The target was a carboxypeptidase regulatory-like domain-containing protein from Burkholderiaceae.

Target sequence: MQYLRNVSRFAVAAALAAGLAAGATGAYAQSDGLPAARQQGDVTFVSGGVGQDESTAFQRNEPKWPLALRFTGKGGEFLADVHVRIVDGKGAEVLKTDARGPYMLVKVPPGRYTVQASYQGSDESRAVTVGAKGGAKAAFQWSAQ

Starting minibinder sequence: DIYQLVYDSLSEKDKKEFERLMKSHGKVEIFASNGFSEDEIFKGNFKSGRVWLRDGAKIWGIKSKKQLLKVLKSL

A model of the two together, with the target as the first chain:
Amino acid sequence: MQYLRNVSRFAVAAALAAGLAAGATGAYAQSDGLPAARQQGDVTFVSGGVGQDESTAFQRNEPKWPLALRFTGKGGEFLADVHVRIVDGKGAEVLKTDARGPYMLVKVPPGRYTVQASYQGSDESRAVTVGAKGGAKAAFQWSAQ
Amino acid sequence: DIYQLVYDSLSEKDKKEFERLMKSHGKVEIFASNGFSEDEIFKGNFKSGRVWLRDGAKIWGIKSKKQLLKVLKSL
Repeated sequence: MQYLRNVSRFAVAAALAAGLAAGATGAYAQSDGLPAARQQGDVTFVSGGVGQDESTAFQRNEPKWPLALRFTGKGGEFLADVHVRIVDGKGAEVLKTDARGPYMLVKVPPGRYTVQASYQGSDESRAVTVGAKGGAKAAFQWSAQ
Repeated sequence: DIYQLVYDSLSEKDKKEFERLMKSHGKVEIFASNGFSEDEIFKGNFKSGRVWLRDGAKIWGIKSKKQLLKVLKSL
């Protein structure tokens, strides 16, 4: 009997630059310019995008990741502290985390997902389809008041 | 000190407005992202996007002196 549920359908290219500075734990820069990846269950994700180098790195890497999220205000500002919940097509929660900046990259298998995002109590929801080639995007925008 | 570099790069009129707005908003931070050039900022060139403002969860990348003052006035 072939086991099919352990096979990853997409590669996460974790090219790490060996620029280790003394004392950094779990937060060293990767060669792709992204913050250190974090893991929740089977989901690998990266959150950040504050500062020009990091913002550019997220934009450059968005097409390489299964799912890319962006959080902005209608006045053109970037938003941090967005509460993110991702639910798969069967209603199971696959990620629940707080964004540390305006960008998030998420590694999930191909499938249908609902991305729920809450900024200061204002809830937004997007249905997304993640394909085998990656590059799915969901952008969330809130009124600035 | 990024505050002082930005301040020194402004015209005398804009220095007064910048100082007034920064003081009035108390908790607004101005910071530089990695790779900023002190010389570039001192000369008033923000086009590289290395000057940033933060007000709590709201964040702006600043690319001009005009944008800087516009954002500060909008807070």

Every structure and binding outcome described here was computed, and none was measured.

## Step 1: Ile59 to Arg

Mutating binder Ile59 to Arg was predicted to weaken binding greatly. The isoleucine, in the third strand, had rested against target Val50 and Phe78 and shared a backbone hydrogen bond with Phe78. With arginine, no reliable complex emerged, probably because a long, charged side chain suited this hydrophobic patch poorly. The starting design remained the template, the best design so far and the basis for the next mutation.

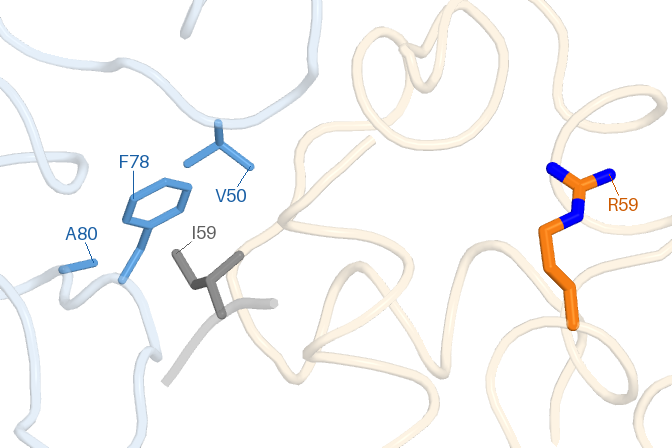
Binder Ile59 (old side chain, gray) to Arg (new, orange), overlaid on the earlier pose, with target Val50, Phe78 and Ala80 in blue. Here and below, any dashes link polar atoms that lie close in one sampled model; the description keeps to bonds found in a majority of the models.

## Step 2: Phe31 to Asp

With Phe31 to Asp, in the binder's first strand, computed binding fell sharply. The ring had lain against target Val50, and the variant could not be placed with confidence. A carboxylate was presumably a poor partner for the nonpolar valine, and Phe31 stayed.

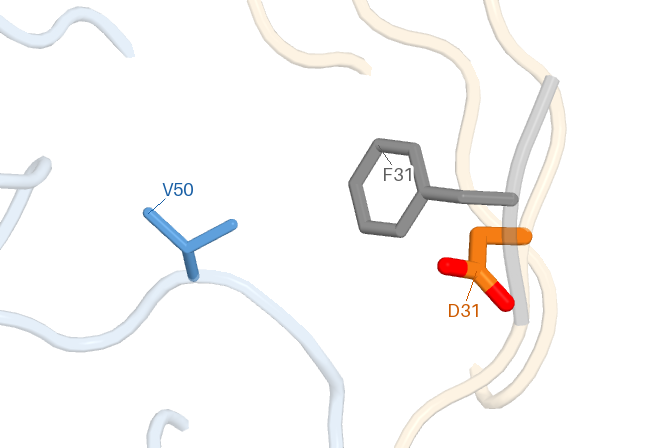
Binder Phe31 to Asp, beside target Val50.

## Step 3: Ala57 to Val

The binder loop mutation Ala57 to Val was predicted to be deleterious. Alanine had sat against target Asp81 and Tyr119, its backbone hydrogen-bonded to that of Ala80. Valine left the pose uncertain, perhaps because its branched side chain crowded the site, and it was dropped.

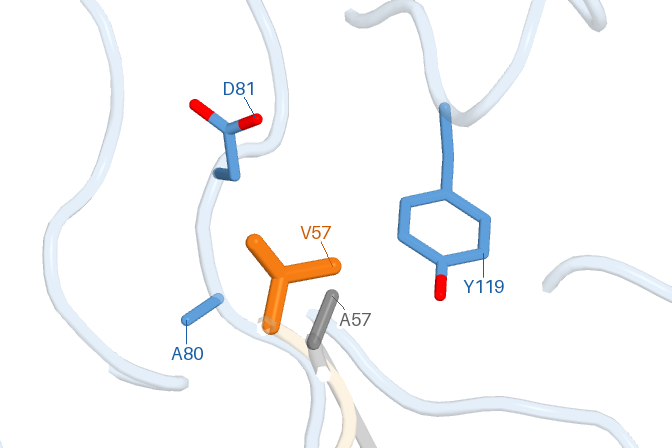
Binder Ala57 to Val, with target Ala80, Asp81 and Tyr119.

## Step 4: Ala57 to Ser

At the same binder position, Ala57 to Ser was predicted to strengthen binding greatly. Serine preserved the contacts with target Ala80, Asp81 and Tyr119 and added a hydrogen bond to Tyr119. Its hydroxyl likely supplied a polar partner at little cost in bulk. Ser57 entered the template.

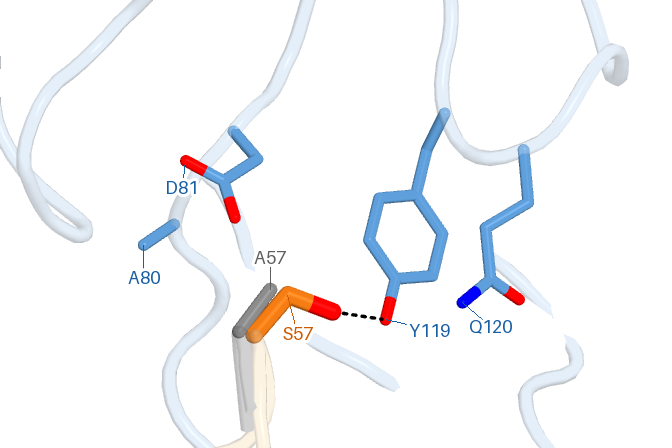
Binder Ala57 to Ser, the old binder overlaid on the new pose, with target Ala80, Asp81, Tyr119 and Gln120.

## Step 5: Phe46 to Lys

Changing binder Phe46 to Lys raised computed binding. Neither residue at this loop position made lasting contact with the target, but the pose shifted. Binder Ser33 gained a hydrogen bond to the backbone of target Asp53 and lost contact with Gly51. Binder Trp52 reached target Ser55, while binder Arg50 lost its salt bridge to target Asp53. These mixed changes offered no clear explanation. Lys46 was carried forward.

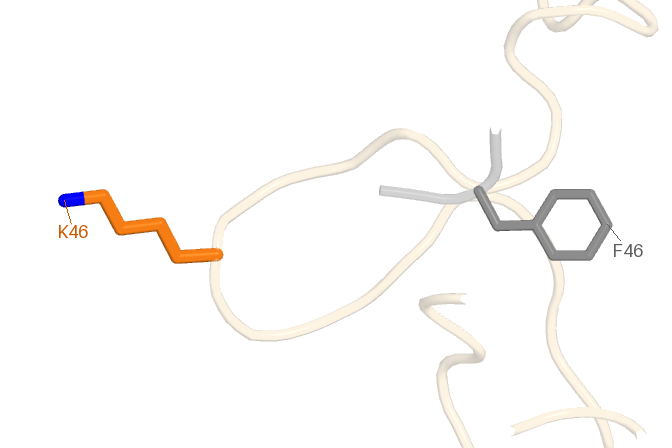
Binder Phe46 to Lys, the old binder overlaid on the new pose, with no target residue near enough to draw.

## Step 6: Trp60 to Arg

Trp60 to Arg, in the binder's third strand, was predicted to be strongly deleterious. Tryptophan had leaned on target Glu77. Arginine might have paired with that acid, yet it gave no dependable pose, suggesting that the broad ring mattered more than an opposite charge. The template was unchanged.

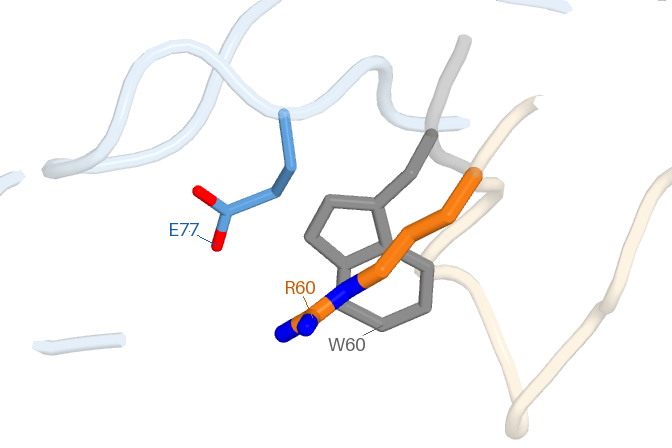
Binder Trp60 to Arg, beside target Glu77.

## Step 7: Gly61 to Gln

One residue along the binder strand, Gly61 to Gln was predicted to be neutral. Like glycine, glutamine only grazed target Phe78. Elsewhere, binder Lys58 gained contact with target Glu77, and binder Ser33 lost its bond to the target's Asp53 backbone. The mutation was not kept.

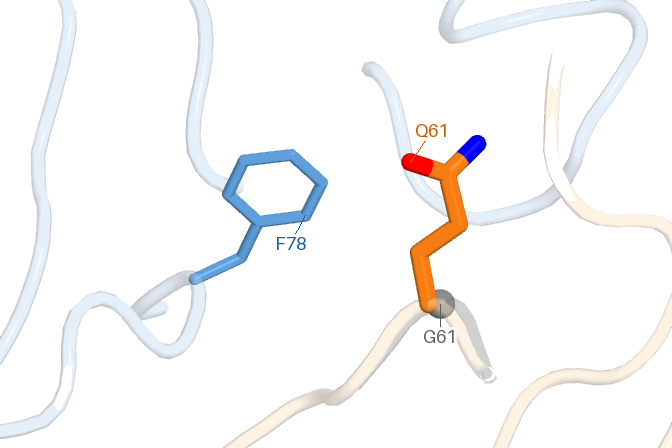
Binder Gly61 to Gln, near target Phe78.

## Step 8: Trp52 to Phe

Replacing binder Trp52 with Phe sent computed binding far down. From the second strand, tryptophan had spanned target Val50, Gly51, Gln52, Ser55 and Phe78. Phenylalanine yielded no convincing complex, plausibly because a single ring could not cover so wide a surface. Trp52 was retained.

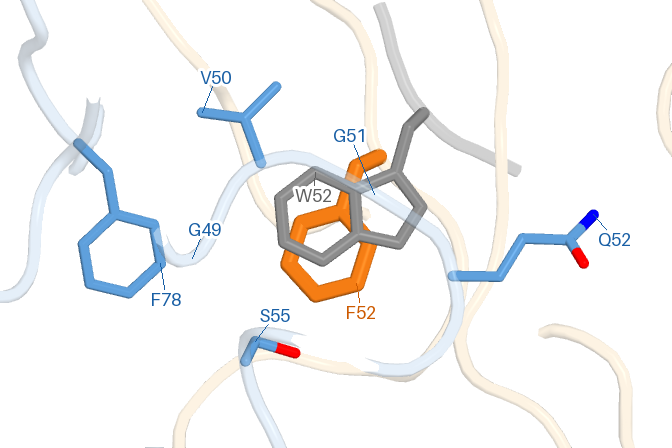
Binder Trp52 to Phe, with target Val50, Gly51, Gln52, Ser55 and Phe78.

## Step 9: Phe31 to Ala

Binder Phe31 to Ala was predicted to weaken binding severely. Alanine no longer reached target Val50, and nearby binder Ser33 lost its hydrogen bonds to the backbone of target Gln52 and Asp53. Since alanine added no charge, loss of the ring alone appeared costly. The template kept its phenylalanine.

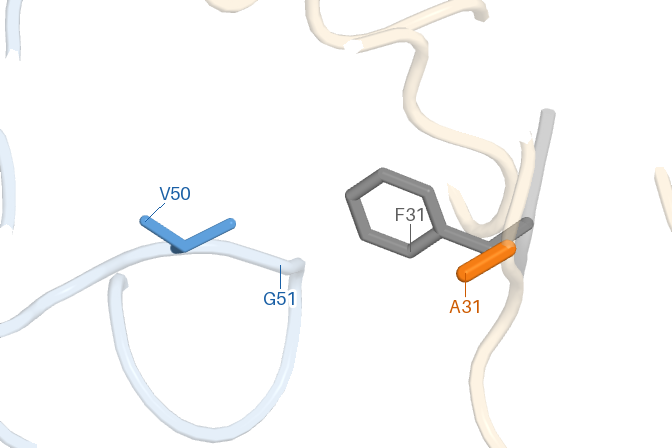
Binder Phe31 to Ala, with target Val50 and Gly51.

## Step 10: Ser57 to His

When binder Ser57 was mutated to His, computed binding went down steeply. Histidine held the backbone bond to target Ala80 and still touched Asp81 and Tyr119, but it hydrogen-bonded to Asp81 instead of Tyr119. Binder Lys58 also gained contact with target Gln145. The lost tyrosine bond or the extra bulk may have outweighed these additions, and serine stayed.

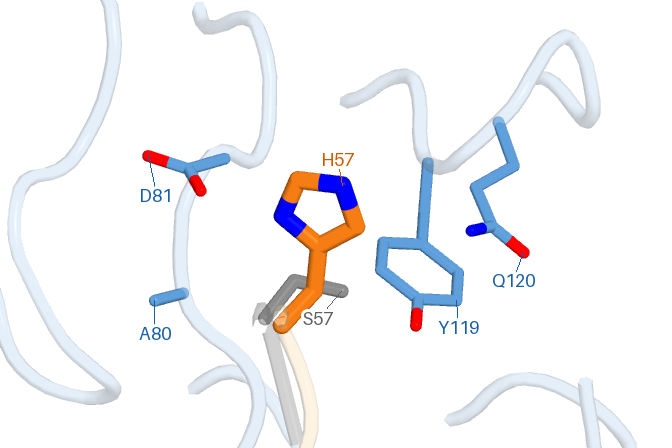
Binder Ser57 to His, with target Ala80, Asp81, Tyr119 and Gln120.

## Step 11: Trp60 to Tyr

The binder mutation Trp60 to Tyr was predicted to be highly deleterious and was set aside. Tyrosine still lay against target Glu77, so the contacts did not account for the drop. Together with the arginine result, it suggested a preference for the size or shape of the indole.

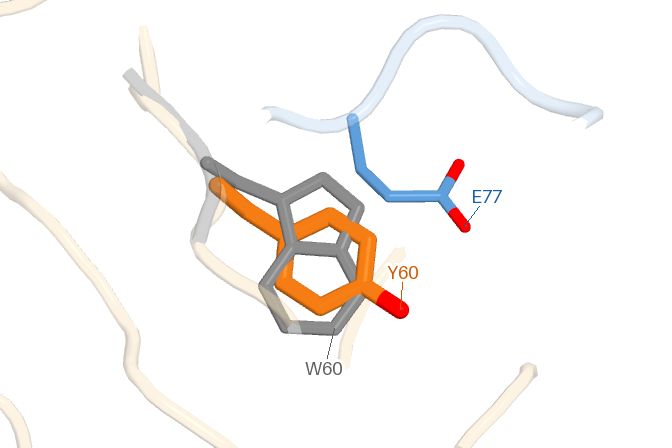
Binder Trp60 to Tyr, beside target Glu77.

## Step 12: Trp52 to Tyr

For binder Trp52 to Tyr, the prediction was much weaker binding. Tryptophan had bridged the target's Val50 region and Phe78, whereas tyrosine gave no trustworthy pose. A hydroxyl apparently could not make up for the smaller ring system, and the template stood.

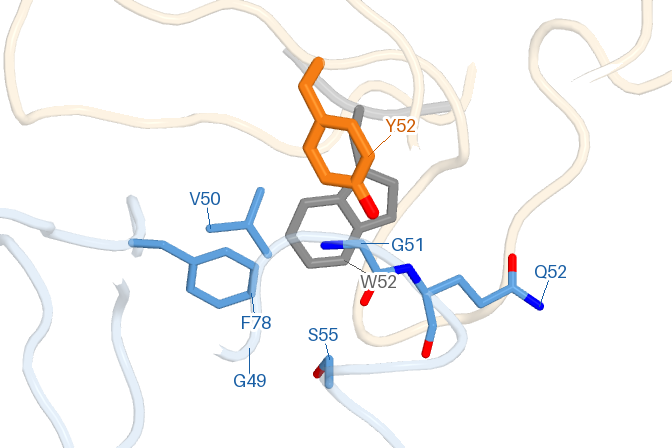
Binder Trp52 to Tyr, with target Val50, Gly51, Gln52, Ser55 and Phe78.

## Step 13: Gly61 to Asp

Binder Gly61 to Asp was predicted to be beneficial. Aspartate settled against target Phe78, which glycine had only brushed, and the pose moved. Binder Ser33 traded its two bonds to the target backbone for a hydrogen bond to target Asp53, and the backbone of binder Ser48 bonded to target Gln52. Because glutamine had been neutral, the gain probably reflected aspartate's particular fit or the new pose rather than added bulk alone. Asp61 joined the template.

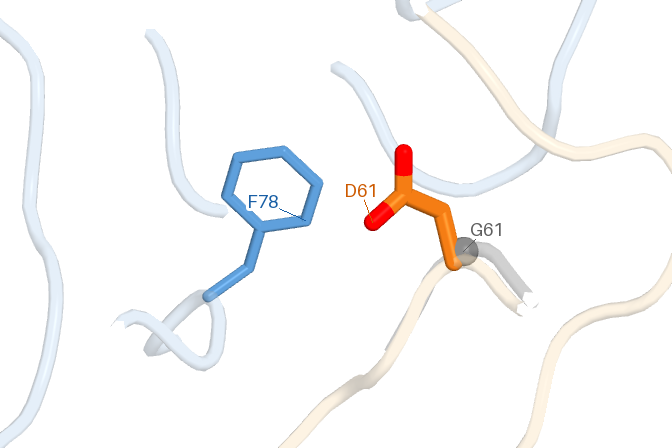
Binder Gly61 to Asp, the old binder overlaid on the new pose, with target Phe78.

## Step 14: Phe36 to Tyr

Phe36 to Tyr, in a binder loop, left computed binding about level. Tyrosine turned a glancing contact with target Gln52 into a hydrogen bond, but binder Ser48 lost its own bond to that residue. The two changes may have cancelled, and Phe36 remained.

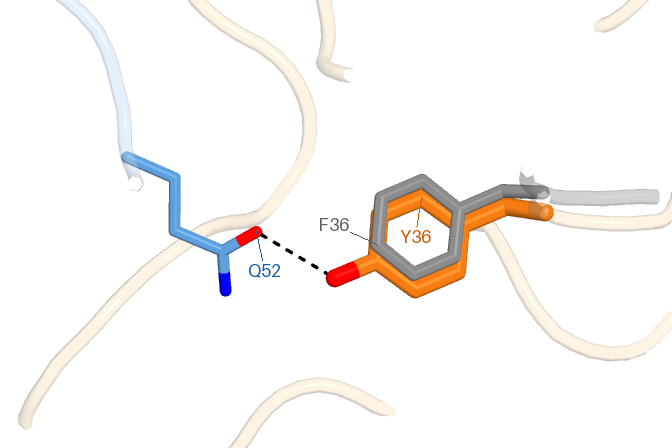
Binder Phe36 to Tyr, beside target Gln52.

## Step 15: Trp52 to Asn

Mutating binder Trp52 to Asn was predicted to weaken binding greatly. Tryptophan's broad footprint shrank to a faint touch on target Gly51. In the shifted pose, binder Ser33 met Gly51, but the hydrogen bonds from binder Ser33 and Ser48 to the target disappeared. A small polar side chain seemed unable to fill the space, so Trp52 stayed.

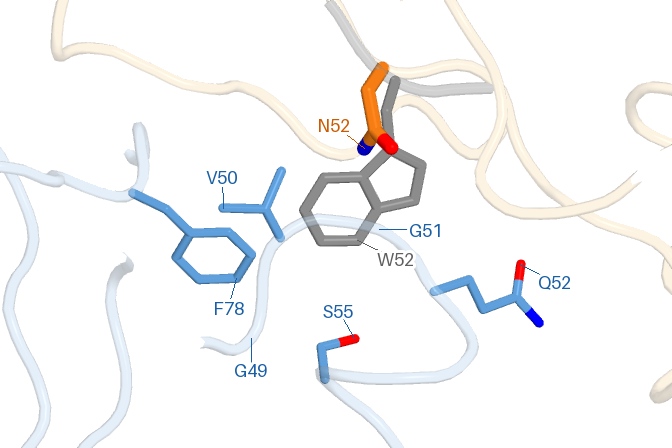
Binder Trp52 to Asn, with target Val50, Gly51, Gln52, Ser55 and Phe78.

## Step 16: Asp1 to Tyr

With Asp1 to Tyr at the binder's N-terminus, computed binding went down. Neither residue engaged the target consistently, leaving the decline unexplained. The mutation was discarded.

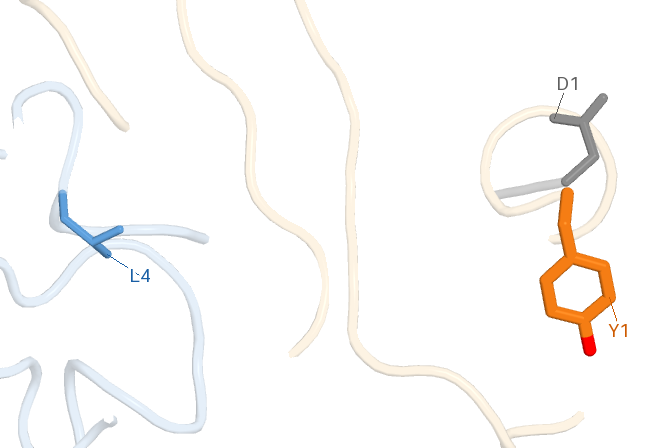
Binder Asp1 to Tyr, with target Leu4.

## The final template

The best design came from step 13 and combined Ala57 to Ser, Phe46 to Lys and Gly61 to Asp. Its predicted binding was far stronger than that of the start, and its interface was modelled with confidence.

Final sequence: DIYQLVYDSLSEKDKKEFERLMKSHGKVEIFASNGFSEDEIFKGNKKSGRVWLRDGSKIWDIKSKKQLLKVLKSL

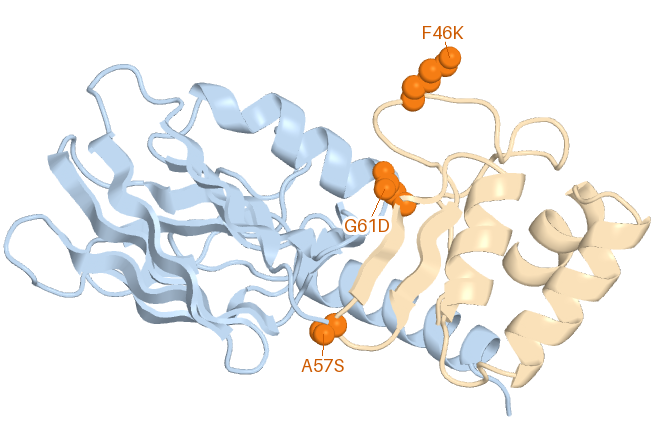
The final complex, with the target pale blue, the binder pale orange and side chains that differ from the start as orange spheres.

## What the predictions favored

The predictions favored large nonpolar side chains over target Val50 and Phe78, supplied by binder Phe31, Trp52 and Ile59. Backbone hydrogen bonds from binder positions 57 and 59 to target Ala80 and Phe78 accompanied this patch. Tryptophan was preferred both at binder position 52 and at position 60, against target Glu77, and even the other aromatics tried fell far short.

Around that core, binder position 57 was best served by a small residue able to hydrogen-bond to target Tyr119, and position 61 by aspartate beside target Phe78. Binder Ser33 and the Ser48 backbone provided polar links to target Asp53 and Gln52, though neither was tested by mutation. Lysine was favored over phenylalanine at binder position 46 without any steady contact.

The binder changes to avoid were charged replacements at positions 31, 59 and 60, smaller side chains at 31, 52 and 60, and branched or bulky ones at 57.